Client: The target is RNA polymerase subunit sigma-24 from unclassified Acidobacteriota, possibly just one domain of it: MTAQEALFVSRLKANEDAAYDELVRTYSGPIYHVAYRMTGDAAEASDAVQDIFLKIFRNIGGFKGEAALKTWIFKIAFSEILNRLRWWKRRHRYATLSLDESPNGNTPGDGVADGGPTPEEVLQAKEREDAIQQALRRLSHEHRSIIVLRDIEGFSYTEIADVLGISMGTVKSRLARARADLKKSLMRYLSVRYL

The starting nanobody, numbered sequentially along its chain: EVQLVESGGGLVQAGGSLRLSCAASGSLFSYFPMRWYRQAPGKQRELVASIGYSGNAEYVDSVKGRFTISRDNAENTLYLQMNSLKPEDTAVYYCWDSLGDILGVNYWGQGTQVTVSS

This is the structural model for those sequences.
């Protein structure tokens, strides 16, 4: 942890409003994207972000600096997201057909700039994005977590081990299995032109 | 078929800078990590940098502090800012969508030549 990060953490522990505002500005987007990829639902992801920040605020006083602040934040984020998914899994036991529904909308900030893709290209990209999200939803929560951390957000193996509370050996073996499952699932939903 | 199109290469003196760009032909990038690779004559293609959807970046040691990878998800574009260029940076530079690794599909484009003169 850098001296600059340590100072920021001390400001958070002192309940400085400006530090909390900076934390939200820095992490709300990345946390939302992770929550969206895990849940497949924009409204659920937004709700999770709020609860995650409440947990961060409650627990920052106990942060020991043994890991980078980013890693600690995402440990809290994944704990909350997985709790929500377990709750939804129990509730959705009777509504299995919802697995085939497309997720609501695009991620926040996923816009088309001037001179960007045609309307047909936007539709094709949305179909691809929907297929990828459906493929993620069919993964176990364990496999989905490690794919989202490694193969979407780009966390290092060491960071993933810390975030998920697992050994490096487990990171490597679980990732290999998760990628195999993701490939099988993606082949169900992607058109020939993407294969 | 998705094809990646690299641009921004050229001839530059040692110590100079270049900014590479990458876009997908007729499509948008996936939200999987995007990467820059390079291939010098007679050598294997090697990773240079990688960036996740939300901006988490990794670099090989030889370019740390000199190169910056970035992605603009709204513009659907990947960049590589290369500063303090050295003759050993001379190579064809390729971008890569890591979804291709998962699917076993070739998305390689033509690349863009970077030549650094001493």
């Amino acid at each position: 942890m850098t001296a600059q990060e340590a100072l920021f953490v001390s400001r958070l522990k002192a309940n400085e409003d400006a530090a909390y505002d900076e934390l939200v500005r820095t992490y709300s987007g990345p946390i939302y994207h992770v929550a969206y990829r895990m849940t497949g639902d924009a409204a659920e992801a937004s709700d999770a972000v709020q609860d995650i920040f409440l947990k961060i605020f409650r627990n920052i006083g106990g942060f020991k600096g043994e890991a980078a602040l980013k890693t600690w934040i995402f440990k809290i984020a994944f704990s909350e997201i997985l709790n929500r998914l377990r709750w939804w899994k129990r509730r959705h036991r009777y509504a299995t057909l919802s697995l085939d529904e497309s997720p609501n909308g695009n991620t926040p900030g996923d816009g088309v700039a001037d001179g960007g893709p045609t309307p047909e290209e936007v539709l094709q990209a949305k179909e691809r994005e929907d297929a990828i999200q459906q493929a993620l939803r069919r993964l176990s929560h364990e496999h989905r977590s490690i794919i989202v951390l490694r193969d979407i957000e780009g966390f290092s193996y060491t960071e993933i081990a810390d975030v998920l509370g697992i050994s490096m050996g487990t990171v490597k073996s679980r990732l290999a299995r998760a990628r195999a499952d993701l490939k099988k699932s993606l082949m169900r939903y992607l058109s020939v032109r993407y294969l | 078929e998705v094809q990646l199109v690299e641009s921004g290469g050229g001839l530059v003196q040692a110590g100079g800078s270049l900014r590479l760009s990458c876009a997908a032909s007729g499509s948008l990038f996936s939200y999987f990590p995007m990467r820059w690779y390079r291939q010098a004559p007679g050598k294997q293609r090697e990773l240079v940098a990688s960036i996740g959807y939300s901006g988490n970046a990794e670099y090989v040691d030889s370019v740390k502090g000199r190169f910056t990878i970035s992605r603009d998800n709204a513009e659907n574009t990947l960049y590589l800012q290369m500063n303090s260029l050295k003759p050993e940076d001379t190579a064809v530079y390729y971008c890569w969508d890591s979804l291709g690794d998962i699917l076993g599909v070739n998305y390689w484009g033509q690349g863009t030549q970077v030549t650094v003169s001493s």

Consultant: All structures and outcomes here are computed predictions, not laboratory measurements.

Client: What does Tyr31→Leu do in the binder's CDR1?

Consultant: The tyrosine rests against target Arg37 and Ile132. The variant comes out ahead in the prediction and becomes the parent, the design that new edits build on. Leucine keeps only Ile132, a suitable hydrophobic partner, but the contacts do not explain the gain.

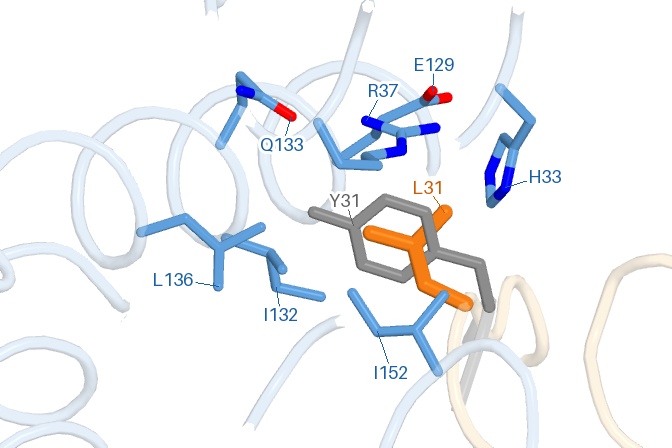
Tyr31→Leu near target Arg37 and Ile132, with the old side chain gray, the new one orange and target residues blue. Here and below, any dashes link polar atoms that lie close in one sampled model; the description keeps to bonds found in a majority of the models.

Client: And Gly26→Lys/Tyr53→Asn?

Consultant: Gly26 has no lasting target contact, while Tyr53 in CDR2 lies against target His33 and Ile152, pairing backbones with the latter. This is a poorer predicted binder, so the parent stays. Lys26 finds no steady partner, and Asn53 retains Ile152 but loses His33. The missing ring may matter, though neither edit is tested alone.

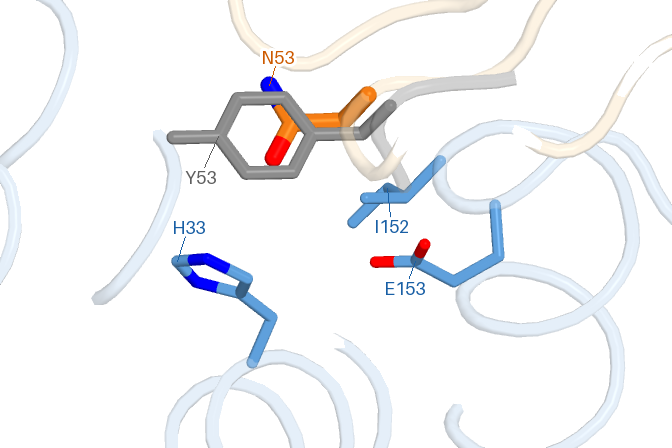
Tyr53→Asn with target His33, Ile152 and Glu153.

Client: What about Leu99→Ile in CDR3?

Consultant: Leu99 only grazes target Leu186. The prediction is essentially unchanged, and the edit is not kept. Isoleucine makes no stable contact, but there was probably little to lose.

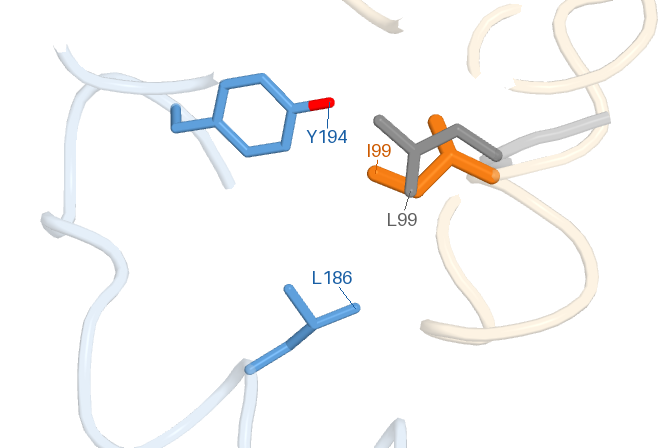
Leu99→Ile with target Leu186 and Tyr194.

Client: How does Leu28→Tyr/Ser98→Thr fare?

Consultant: Leu28 in CDR1 brushes target Arg128, and Ser98 in CDR3 has no regular partner. The pair comes out ahead in the prediction, and both edits carry forward. Tyr28 and Thr98 touch no more than their predecessors. Elsewhere, binder Tyr107 gains target Leu195 and binder Leu31 leaves Ile132. The loops may settle differently, but neither edit can take the credit alone.

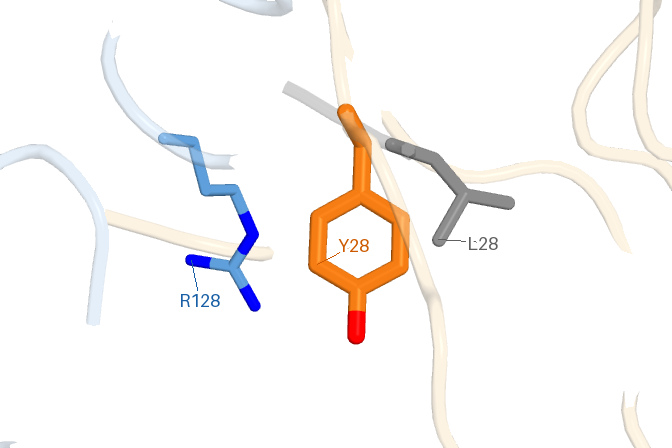
Leu28→Tyr with target Arg128.

Client: What happens with Phe32→Tyr?

Consultant: This CDR1 ring sits against target Ile132 and Asp151. The variant is a far poorer predicted binder and is dropped. Tyrosine keeps Ile132 but loses Asp151. Also gone are binder Phe29's backbone hydrogen bond to Arg128, Leu31's contact with Ile152 and Tyr107's with Leu195. The added hydroxyl probably fits badly in these largely hydrophobic surroundings.

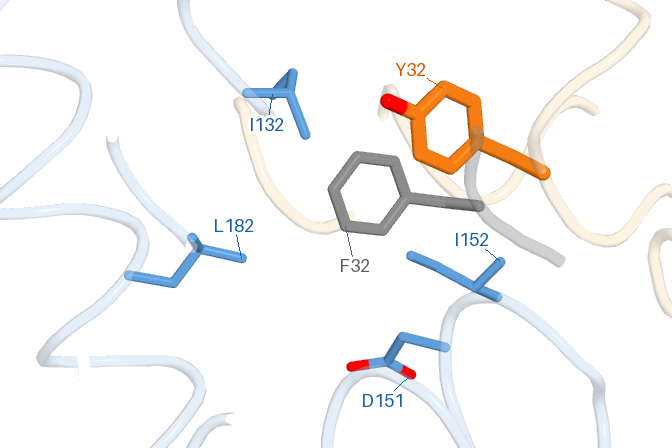
Phe32→Tyr among target Ile132, Asp151, Ile152 and Leu182.

Client: And Leu99→Phe?

Consultant: In this parent, Leu99 skims target Arg128 and Leu186. The variant falls behind in the prediction, so leucine stays. The ring settles against Leu186, but binder Tyr107 loses target Leu195, so one contact may come at another's expense.

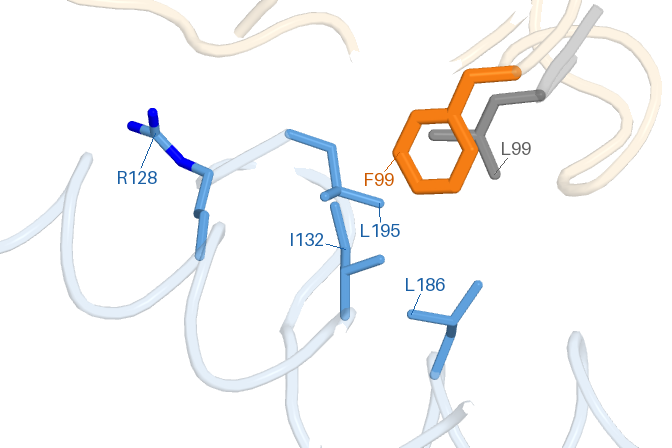
Leu99→Phe near target Arg128, Leu186 and Leu195.

Client: What does Leu103→Ser do?

Consultant: This CDR3 leucine nestles against target Leu186. The variant comes out far behind in the prediction and is discarded. Serine only brushes target Lys183 and Leu195, although binder Glu58 gains a salt bridge to Arg150. A small polar side chain presumably cannot cover the hydrophobic helix surface as leucine does.

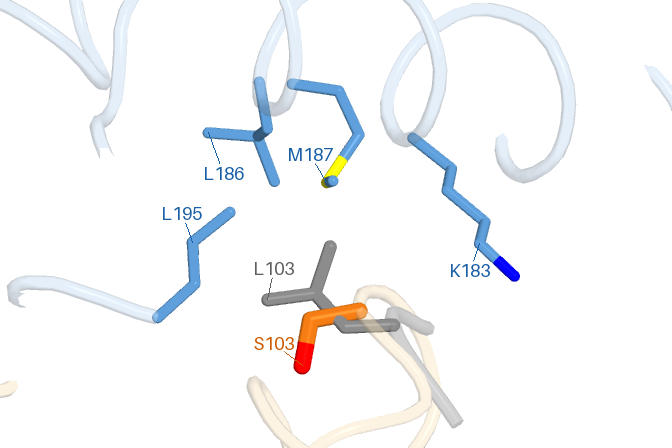
Leu103→Ser with target Lys183, Leu186, Met187 and Leu195.

Client: How about Pro33→Arg in CDR1?

Consultant: The proline lies against target Asp151 and Ile152. Arginine gives a better predicted binder and joins the parent. It makes a salt bridge and a backbone-to-backbone hydrogen bond with Asp151, and bonds to target Arg150's backbone, despite nearby positive charges on Arg150 and Arg179. Binder Leu31 and Phe32 gain hydrophobic contacts, while Phe29 loses Arg128 and Glu129. Proline has no backbone NH to donate, so supplying one may be what helps.

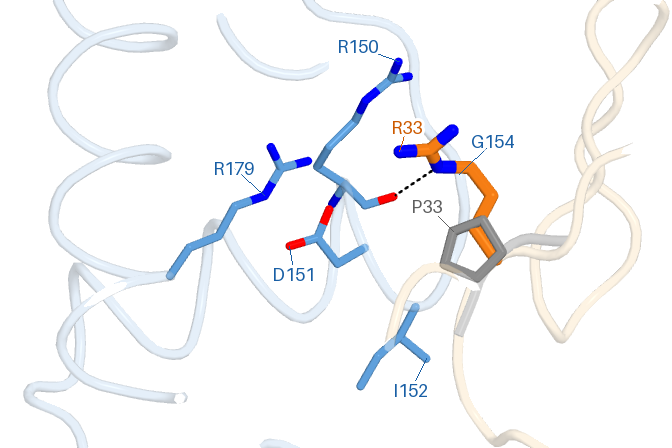
Pro33→Arg with target Arg150, Asp151 and Arg179.

Client: What does Phe32→Tyr do on this parent?

Consultant: Phe32 now touches target Ile132, Asp151, Ile152 and Leu182. The variant ends up behind in the prediction, and phenylalanine stays. Tyrosine loses Leu182, though binder Ile102 picks up Arg179. Again, the site seems to prefer a ring without a polar tip.

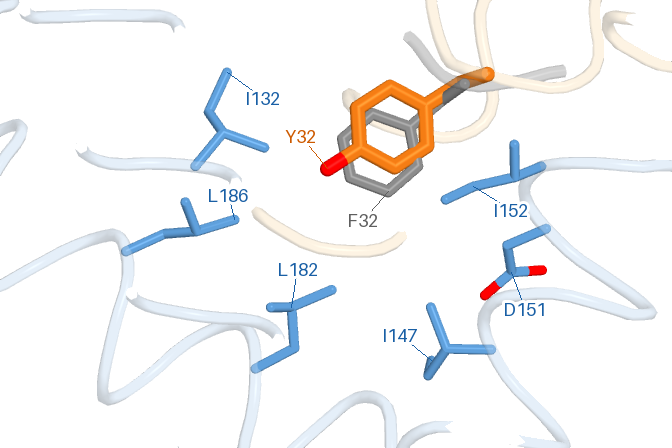
Phe32→Tyr among target Ile132, Asp151, Ile152 and Leu182.

Client: And Leu31→Asp/Gly52→Asp?

Consultant: Leu31 leans on target Arg37 and Ile132, and Gly52 in CDR2 lightly touches target Ile152, Glu153 and Gly154. The result is a much poorer predicted binder, and both edits are dropped. No reliable pose emerges, so new contacts cannot be read. A charge beside Ile132 could be costly, as could crowding and repulsion near Glu153, but the two cannot be separated.

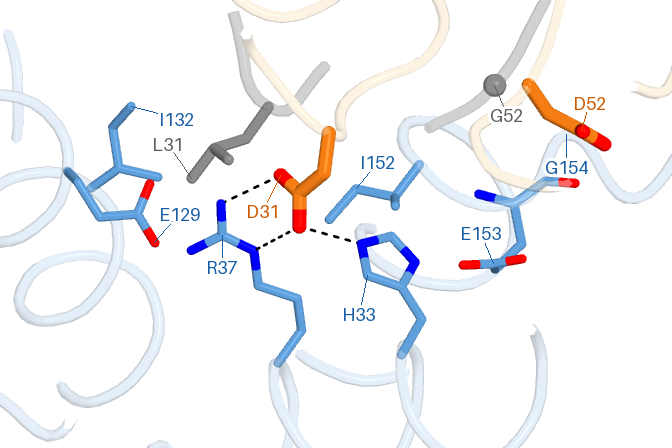
Leu31→Asp/Gly52→Asp near target Arg37, Ile132, Ile152 and Glu153.

Client: What about Leu99→Phe with Arg33 in place?

Consultant: Here Leu99 makes glancing contact with target Ile132 and Leu186. The variant draws level in the prediction and is not adopted. The ring rests on Ile132, Leu186 and Leu190, so more contact need not bring a gain. Its earlier penalty apparently depends on the surrounding design.

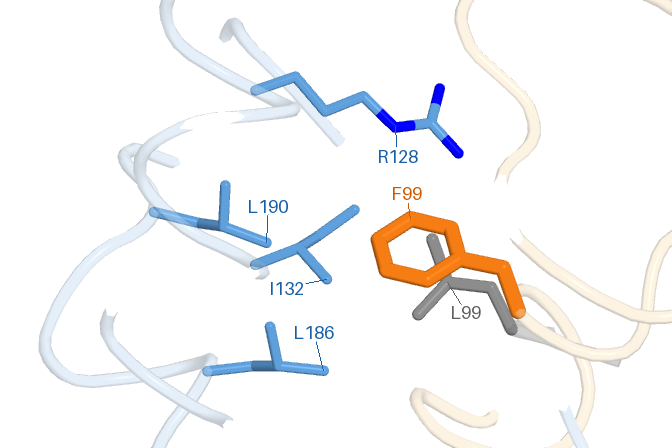
Leu99→Phe with target Ile132, Leu186 and Leu190.

Client: How does Tyr28→Asp/Asn56→Val turn out?

Consultant: Tyr28 lies along target Arg128. Asn56 in CDR2 hydrogen-bonds to target Lys70 and the Glu153 backbone, and touches Phe155. The pair makes a poorer predicted binder, leaving the parent in place. Asp28 forms a backbone hydrogen bond to Arg128, while Val56 only grazes Lys70, Glu153 and Gly154. Binder Glu58 also nears the like-charged Glu159, and CDR3 gains contacts with Lys183 and Leu195. Valine's side chain cannot replace asparagine's hydrogen bonds, a plausible cost, though either edit could be responsible.

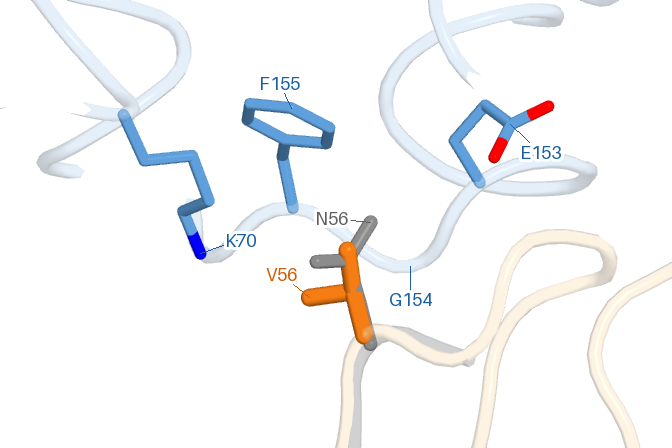
Asn56→Val with target Lys70, Glu153, Gly154 and Phe155.

Client: And Arg33→Lys?

Consultant: Arg33 holds target Asp151 by salt bridge and backbone pairing, and bonds to Arg150's backbone. The prediction hardly moves, so arginine stays. Of those bonds, lysine keeps only the backbone pairing, which suggests the others are dispensable.

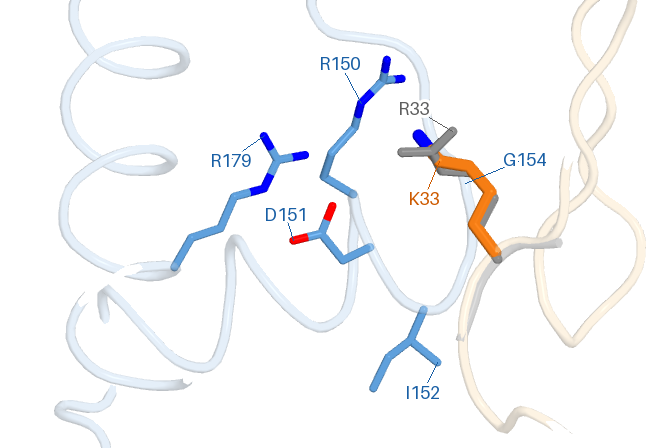
Arg33→Lys with target Arg150, Asp151 and Arg179.

Client: What if the starting residue returns, with Leu31→Tyr?

Consultant: Leu31 sits against target Arg37 and Ile132. The variant ties with the parent in the prediction and is not kept. Tyrosine retains both and adds Glu129, Leu136 and Ile152. Leucine's early advantage therefore seems specific to the starting design.

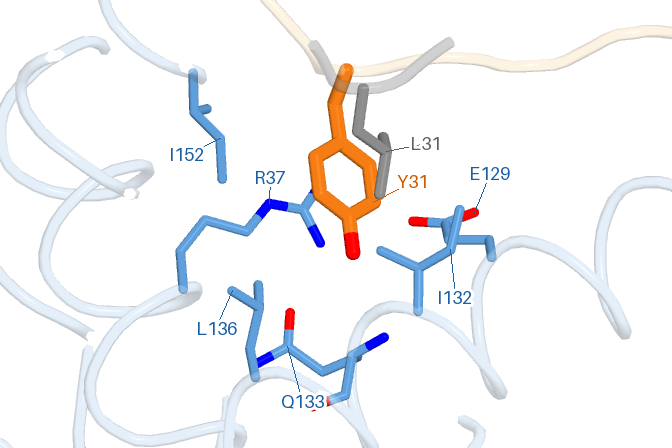
Leu31→Tyr among target Arg37, Glu129, Ile132, Leu136 and Ile152.

Client: What does Arg33→Val do?

Consultant: Arg33 has the same bonds to target Asp151 and Arg150 as before. Valine gives an equally good predicted binder, and the parent stands. It touches Asp151 and keeps the backbone pairing, while binder Thr98 loses Asp151. Arginine, lysine and valine all make that backbone bond, so it probably explains the gain over proline better than charge does.

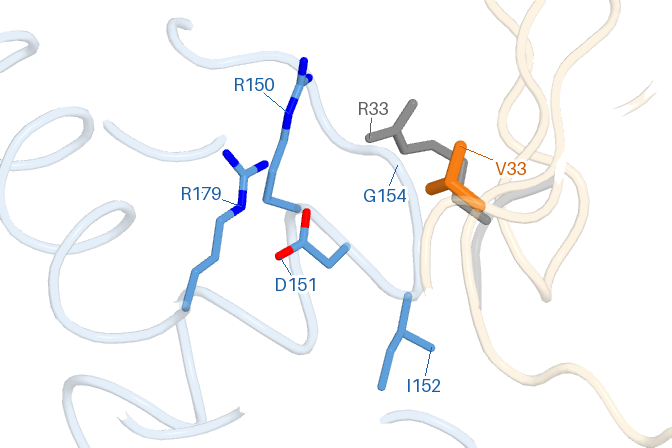
Arg33→Val with target Arg150, Asp151 and Ile152.

Client: And Leu31→Pro?

Consultant: Leu31's partners are still target Arg37 and Ile132. The variant comes out even in the prediction, so leucine remains. Proline keeps both and adds Ile152, while binder Ser27 bonds to Gln124 and Phe29 regains Arg128 and Glu129. This position appears to accept hydrophobic side chains of quite different shapes.

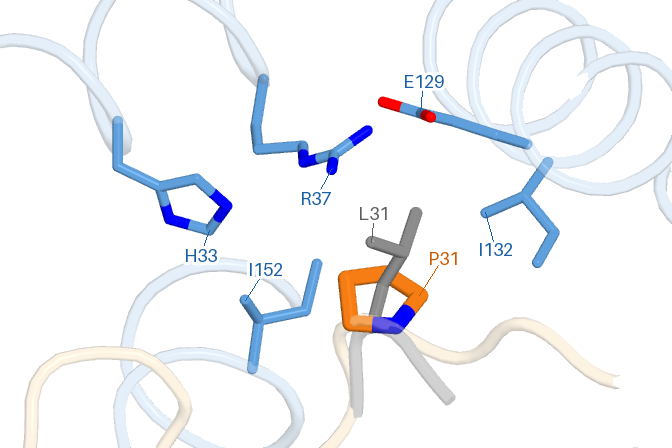
Leu31→Pro near target Arg37, Ile132 and Ile152.

Client: Which design is best overall?

Consultant: The one carrying Leu28→Tyr/Tyr31→Leu/Pro33→Arg/Ser98→Thr. It is a far better predicted binder than the start, with a confidently modelled interface.

Its sequence is: EVQLVESGGGLVQAGGSLRLSCAASGSYFSLFRMRWYRQAPGKQRELVASIGYSGNAEYVDSVKGRFTISRDNAENTLYLQMNSLKPEDTAVYYCWDTLGDILGVNYWGQGTQVTVSS

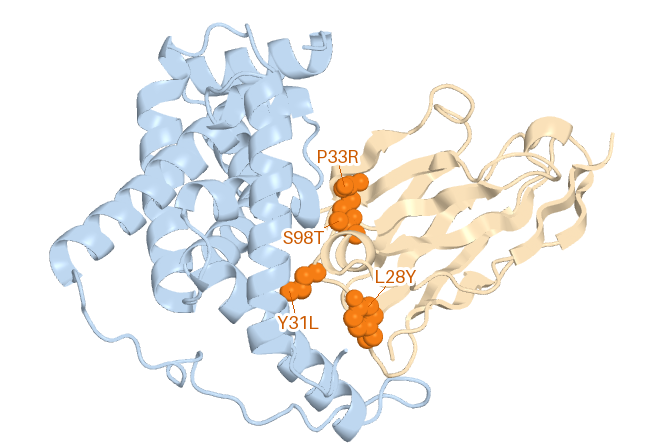
The final complex, with the target pale blue, the binder pale orange and side chains that differ from the start as orange spheres.

Client: So what does this target want from a binder?

Consultant: The predictions favor hydrophobic packing beside backbone hydrogen bonds. The clearest preferences are for phenylalanine at binder position 32, among target Ile132, Asp151, Ile152 and Leu182, and leucine at 103, against target Leu186, with binder Ile102 packed nearby. Position 33 appears to need a backbone NH for target Asp151, with arginine, lysine or valine all serving. Position 31 accepts leucine, tyrosine or proline, and extra bulk at 99 brings no gain.

In CDR2, the favored design keeps Tyr53 against target His33 and Ile152, Ser54 and Asn56 hydrogen-bonding around target Glu153 and Lys70, and Glu58 paired with target Arg150. That evidence is weaker, since none is changed alone. Tyr28 and Thr98 are likewise supported only as a pair.

The predictions argue against tyrosine at 32, proline at 33, serine at 103, and aspartates at 31 and 52 together.